Reshaping a two-helix minibinder for a GNAT acetyltransferase

A phenylalanine on one of the target's helices sits in a cradle of binder residues, drawn from both helices and the opening loop of a 72-residue minibinder. The target is an acetyltransferase (GNAT) domain-containing protein from Phyllobacterium.

Target sequence: MDADITIRRARDISDFEVAREFVSALGAWDTDINSGAGMPFHEVVAAYFGASPQDLMAKFSEDGADFFIAHIGGEAVGCVGCTDEGDGVGEVHKLYVKPQLRGKRVGLALMTTVMNAMREQGATTARLVTATYMNEAIALYRGLGFEECEPFDPVPDRITMFMQCSLVR

Starting binder: SVQDMTPEEIEVKKKAALAELNGHVDAIYAAKMAASSSKKKIAALEVEKEALKKKVKIALDLHVHMLKLDIN

Folding the sequences together gives this model.
Amino acid sequence: MDADITIRRARDISDFEVAREFVSALGAWDTDINSGAGMPFHEVVAAYFGASPQDLMAKFSEDGADFFIAHIGGEAVGCVGCTDEGDGVGEVHKLYVKPQLRGKRVGLALMTTVMNAMREQGATTARLVTATYMNEAIALYRGLGFEECEPFDPVPDRITMFMQCSLVR
Amino acid sequence: SVQDMTPEEIEVKKKAALAELNGHVDAIYAAKMAASSSKKKIAALEVEKEALKKKVKIALDLHVHMLKLDIN
Repeated sequence: MDADITIRRARDISDFEVAREFVSALGAWDTDINSGAGMPFHEVVAAYFGASPQDLMAKFSEDGADFFIAHIGGEAVGCVGCTDEGDGVGEVHKLYVKPQLRGKRVGLALMTTVMNAMREQGATTARLVTATYMNEAIALYRGLGFEECEPFDPVPDRITMFMQCSLVR
Repeated sequence: SVQDMTPEEIEVKKKAALAELNGHVDAIYAAKMAASSSKKKIAALEVEKEALKKKVKIALDLHVHMLKLDIN
């Protein structure tokens, strides 16, 4: 049974409280650290490195920035944001989908929404940073027309991967 | 946010976060060892504890990398 996906723009602090939870969970997909031991890994990481809802709101309320939250049945299930990098370049940030809802459906809806927002703001190129081991995400990006590109930031290691896509038909 | 931290600030916070996580691992395994009367079982638990600490360090390094670079 397919439930409808509703995507809404984040505007107030309560929206960014939800966003903070998703951003803090970005690493949860890659470990079984809590293998029945009650290890509070994500709580500790969030305490030391988590962006506050206020910081997220400030970043994604800047001119040319946007942030979106996806819902199914009134439950928030994922998010994505974008920023204006100048020269017609928009950058995708913070793509996250809850593990139990992963597949292409929610991620595709979020990416389509954010790319349309970038187009409406006049961007002609979308870019993003990913990691070589994020196979499902890379497949999603390639399906949207993203291809690996030259680094647009310093490259700290071999697992960092840069991708871009034309937003012009 | 982590993207605004200097490399030095990141390393200080990683060290503190790792110390806190290792403290949790130590507490979990101390309880398991206190419940055992077997030297062989206690030795196996020490090996498990050190393996978990290695996994924790790798996971922490990766999560901080993802946050710093805004990995999608």

That residue is the target's Phe49. Every structure and every shift in binding described here is a computational prediction, untested by experiment. Substitutions are always in the binder, and each design is built from and compared with the parent, the best design so far.

What does Ile10→Trp/Ala17→Met do in the first helix? Result: it ranks far worse. In the parent, Ile10 grazes target Phe49 and Ala17 rests against target Tyr48. Larger side chains may crowd these rings, but the variant cannot be placed reliably on the target.

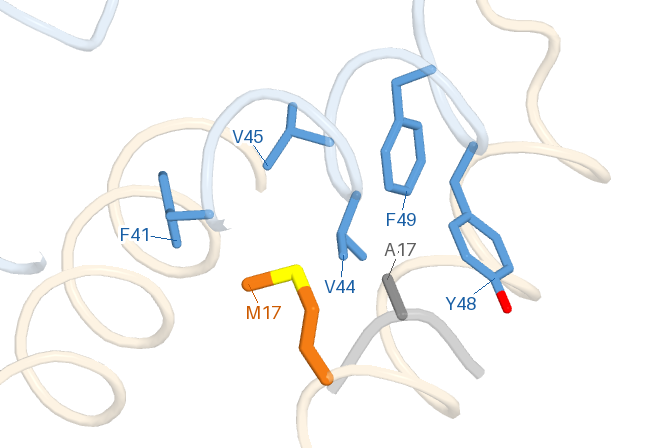
Ala17→Met on the parent's pose, with the old side chain gray, the new one orange, and target residues, including Tyr48 and Phe49, blue. The close-ups each come from a single predicted structure, whose polar contacts are dashed; a bond that most other predictions lack is treated as absent in the text.

How does Leu69→His fare at the end of the second helix? Result: it ranks higher and becomes the parent. Either side chain lies against target Pro156. Binder Ile71 gains contact with target Ala131, while binder Asp70 loses its packing against target Lys94, so the benefit may come from the tail settling differently.

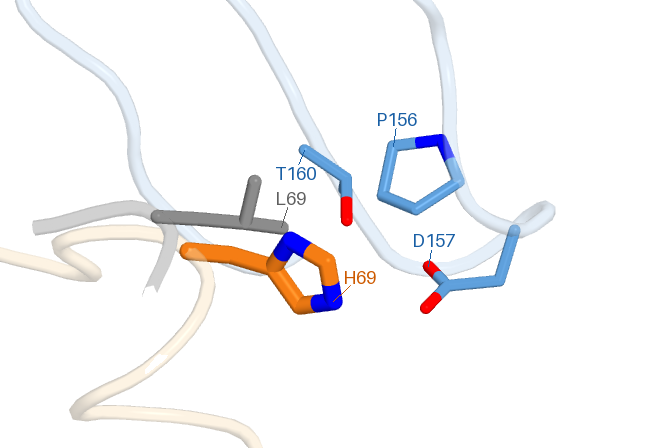
Leu69→His beside target Pro156, Asp157 and Thr160.

What about Leu67→Trp in the second helix? Result: the design ranks far lower. Leu67 only brushes target Val23, Val45 and Phe49. A bulky indole may not fit in this parent, though there is no trustworthy structure to check.

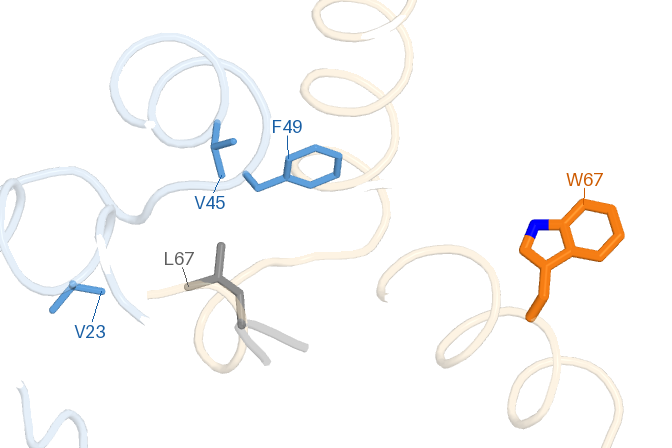
Leu67→Trp on the parent's pose, near target Val23, Val45 and Phe49.

What follows from Lys13→Met in the first helix? Result: a much worse ranking, with no dependable pose. Lys13 lies against target Phe49. Methionine keeps a long, flexible chain, which suggests that lysine's charged tip matters too.

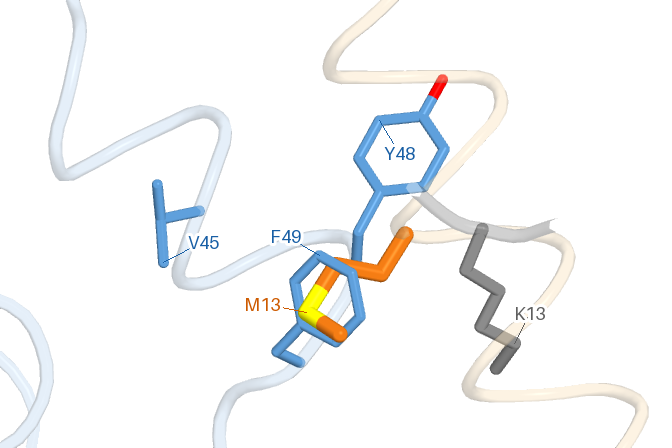
Lys13→Met on the parent's pose, near target Val45, Tyr48 and Phe49.

And Lys13→Glu? Result: this also ranks far worse. The substitution reverses the charge beside target Phe49, and the binder's placement becomes uncertain. Both replacements remove a positive charge, which can interact favorably with an aromatic ring, but that explanation is an inference.

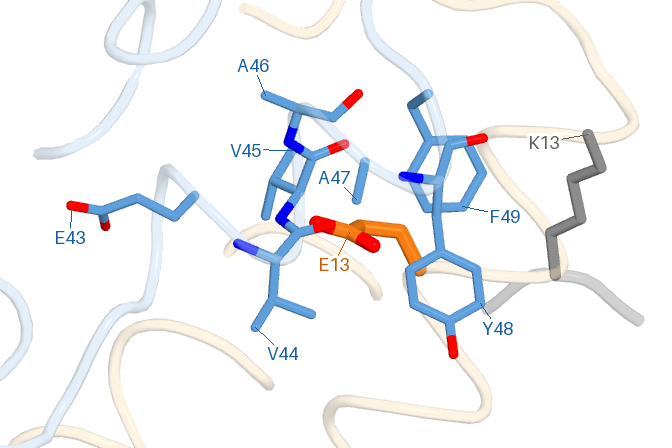
Lys13→Glu on the parent's pose, with target Glu43 through Phe49.

How does the first helix take Leu21→Ile/His24→Phe? Result: the pair ranks much lower. Leu21 nestles among target Met39, Phe41 and Val44, and His24 meets target Pro40. New side-chain shapes could disturb this nonpolar fit, but no reliable complex emerges and neither substitution is tested alone.

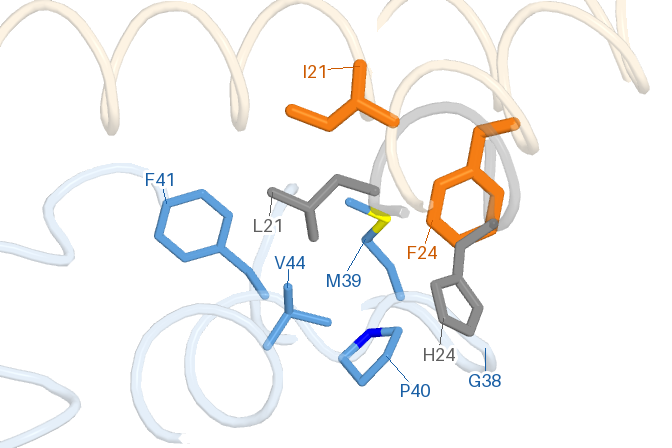
Leu21→Ile/His24→Phe on the parent's pose, near target Met39, Pro40, Phe41 and Val44.

What happens with Lys14→Gln/Val64→Pro, one in each helix? Result: it ranks far worse. Both original residues touch target Phe49, and the new contacts cannot be established. Proline lacks the backbone NH that a helix uses for hydrogen bonding, making it a plausible cause, although glutamine may contribute.

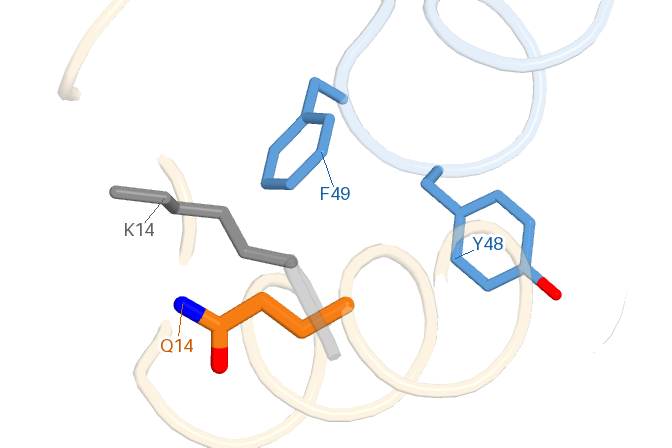
Lys14→Gln on the parent's pose, near target Tyr48 and Phe49.

Where does His63→Met/Leu67→Trp, in the second helix, land? Result: it ranks better, and both substitutions carry forward. Met63 keeps histidine's contacts with target Gly27 and Phe41 but drops Ala28. Where leucine made only glancing contact, Trp67 presses against target Ser24, Val45, Ala46, Phe49 and Gly50, and hydrogen-bonds to the backbone of target Leu26. The same tryptophan alone ranks far lower, so its effect depends on position 63. Flexible methionine, a helical turn away, may give the ring room.

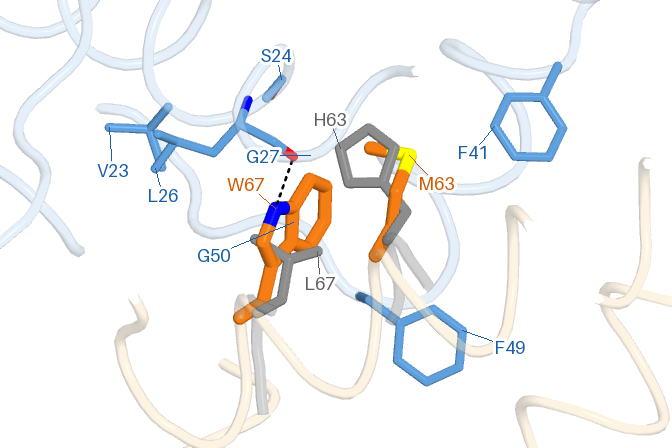
His63→Met/Leu67→Trp among target Ser24, Leu26, Gly27, Phe41 and Phe49.

What does Ala17→Pro do in the first helix? Result: it ranks much worse and yields no credible pose. Proline probably distorts the helix where alanine meets target Tyr48.

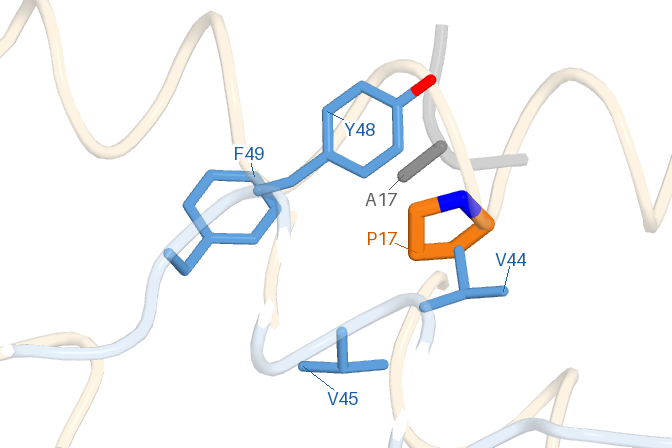
Ala17→Pro on the parent's pose, near target Val44, Val45, Tyr48 and Phe49.

How about Leu52→Met/Asn72→Phe, in the second helix and tail? Result: it ranks about level, and the parent stays. Met52 has less contact with target Ile33 than leucine does. Phe72 gives up asparagine's side-chain hydrogen bonds to the target backbone at Val92, Lys94, Leu95 and Val129, and sits against target Val92, His93, Leu95, Leu128 and Tyr141. The added packing may offset the lost bonds.

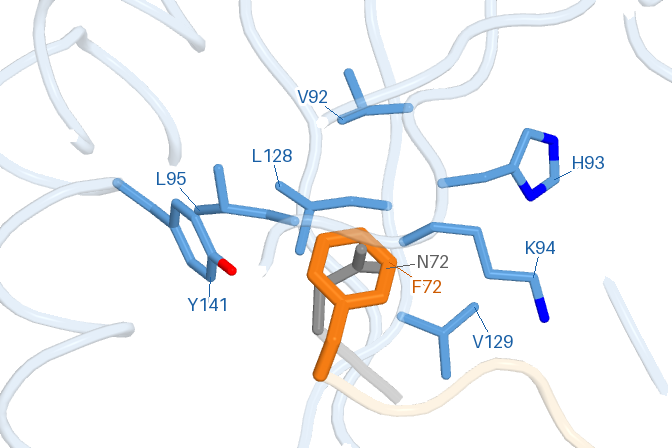
Asn72→Phe among target Val92, His93, Leu95, Leu128 and Tyr141.

What comes of Met63→Asp in the second helix? Result: the design ranks lower. Aspartate still touches target Gly27 and Phe41 and adds a hydrogen bond to the backbone of target Ala28. That bond may not repay the cost of partly burying a charge.

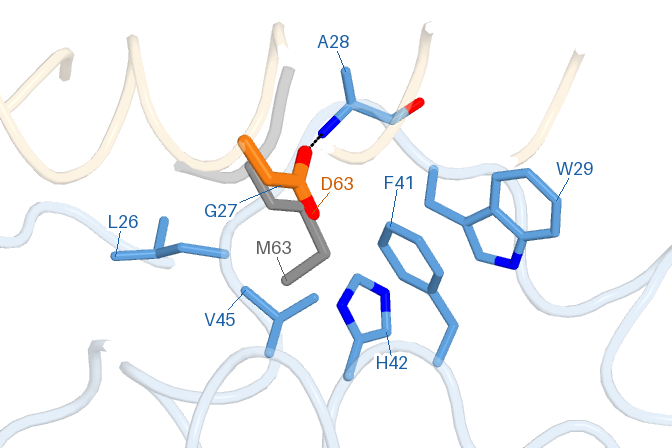
Met63→Asp beside target Gly27, Ala28 and Phe41.

How does Ala17→Met fare alone in the first helix? Result: it ranks far lower. Alanine touches target Tyr48, whereas methionine also reaches target Val44, Val45 and Phe49. The extra contacts do not explain the drop, though a large side chain could strain a close fit.

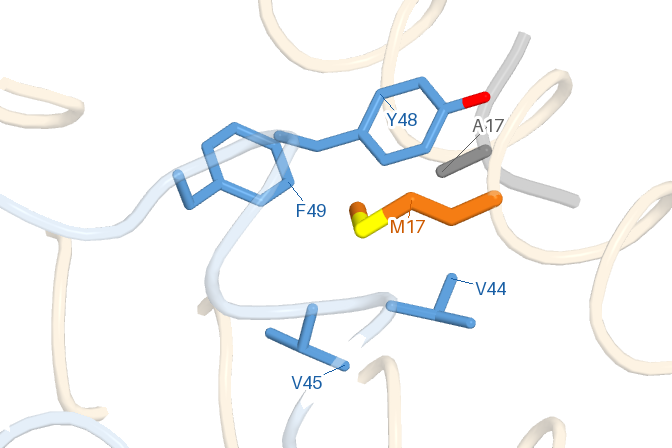
Ala17→Met among target Val44, Val45, Tyr48 and Phe49.

And Glu20→Met, a turn farther along? Result: it ranks about the same and is not kept. Contact with target Val44 remains while the hydrogen bond to target Tyr48 disappears, suggesting that this bond is dispensable.

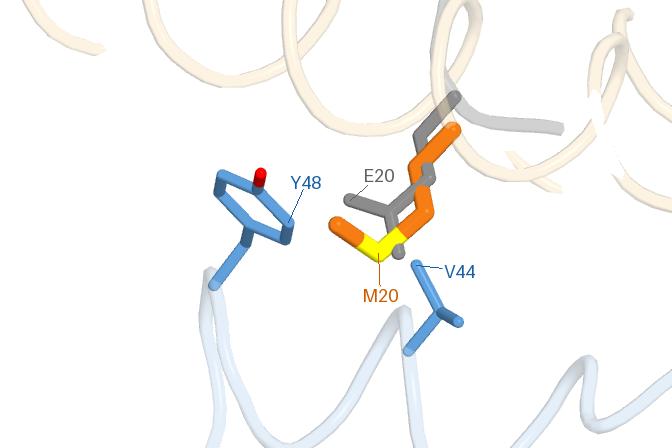
Glu20→Met beside target Val44 and Tyr48.

What is the effect of Ile10→Asp/Ala17→Lys in the first helix? Result: a far worse ranking, with the binding geometry unresolved. Charges replace nonpolar groups near target Phe49 and Tyr48. Either could be responsible, though every design that replaces Ala17 ranks much lower.

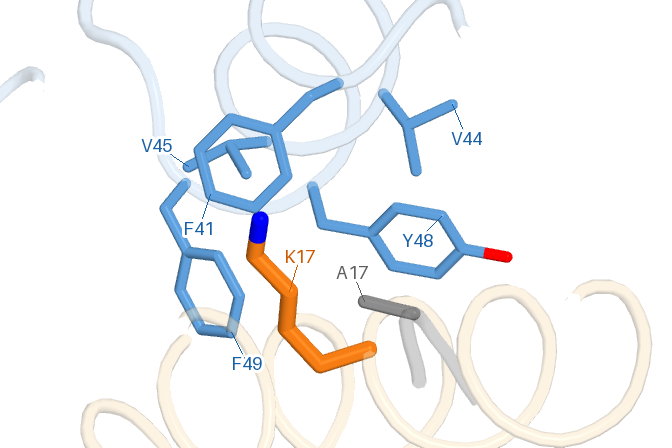
Ala17→Lys on the parent's pose, near target Val45, Tyr48 and Phe49.

What about Lys13→Met/Asp70→Ser, in the first helix and tail? Result: it ranks much worse and cannot be positioned with confidence. Asp70 normally hydrogen-bonds to target His93 and forms a salt bridge with target Lys94. Serine cannot make that bridge, but its effect is unclear because Lys13→Met, beside target Phe49, already ranks far worse alone on an earlier parent.

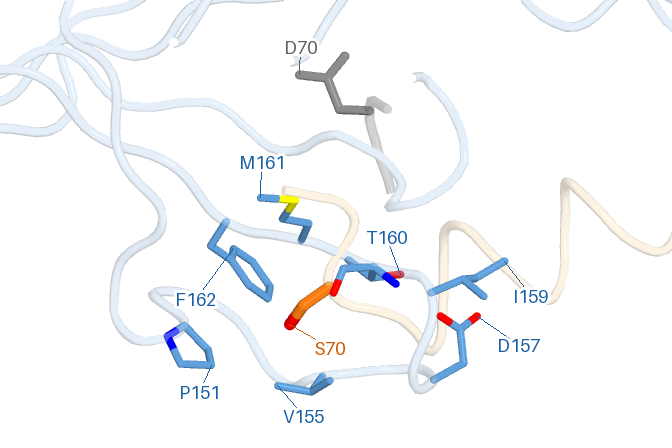
Asp70→Ser on the parent's pose, with target Asp157, Ile159 and Thr160.

Where does Leu62→Asp/Asp70→Glu, in the second helix and tail, stand? Result: it ranks roughly even, leaving the parent in place. Binder position 62 loses a faint contact with target Tyr133. The longer Glu70 keeps the hydrogen bond to target His93, no longer sits close to the like-charged target Glu91, and switches its salt bridge from target Lys94 to Lys59. Either acid seems to serve.

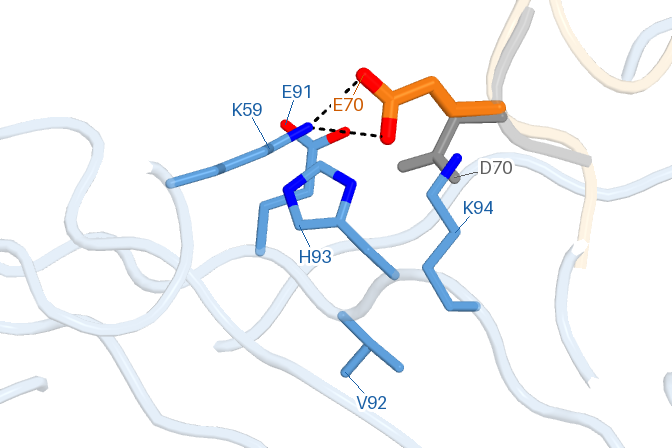
Asp70→Glu among target Lys59, Glu91, His93 and Lys94.

What does His65→Trp/His69→Lys do in the second helix? Result: it ranks higher, and both are kept. Trp65 preserves histidine's hydrogen bond to target Asp157 and spreads its larger ring against target Ala131, Asp157, Ile159 and Thr160. Lys69 only skims target Pro156, where histidine rested, along with Val129, Asp157 and Thr160. The added packing is a plausible reason, but the two substitutions are not separated.

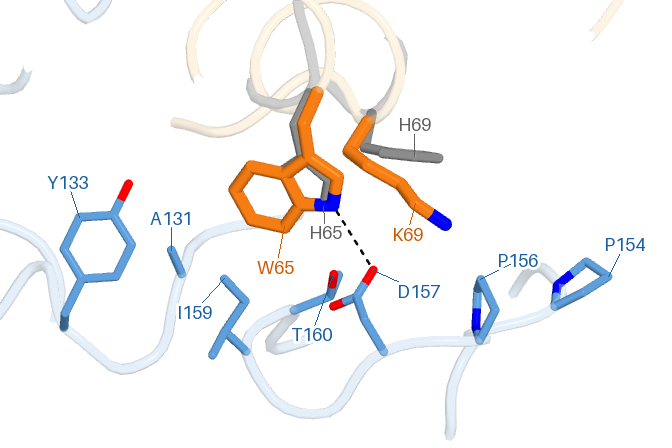
His65→Trp/His69→Lys near target Ala131, Pro156, Asp157, Ile159 and Thr160.

That design is the best overall: SVQDMTPEEIEVKKKAALAELNGHVDAIYAAKMAASSSKKKIAALEVEKEALKKKVKIALDLMVWMWKKDIN

It differs from the start by His63→Met/His65→Trp/Leu67→Trp/Leu69→Lys, ranks far better than the start, and has a confidently predicted interface.

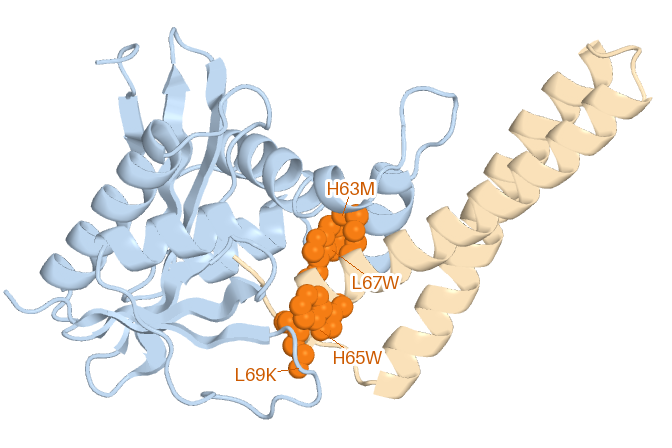
The final complex, with the target pale blue, the binder pale orange, and side chains that differ from the start as orange spheres.

For this target, the predictions favor preserving the binder's first helix: lysine at 13 against target Phe49 and small alanine at 17 against target Tyr48. Binder Lys14, Leu21, His24 and Val64 also look worth keeping, although they are changed only in pairs.

On the second helix, they favor flexible, uncharged methionine at 63 paired with tryptophan at 67, and tryptophan at 65 alongside lysine at 69. Each indole offers broad packing plus a hydrogen bond. In the tail, they accept either acid at 70, near target His93, and either asparagine or phenylalanine at 72, whose backbone pairs with target Val129. They disfavor proline in the helices, bulk at 17, loss of the lysine at 13, aspartate at 63, and tryptophan at 67 while histidine remains at 63.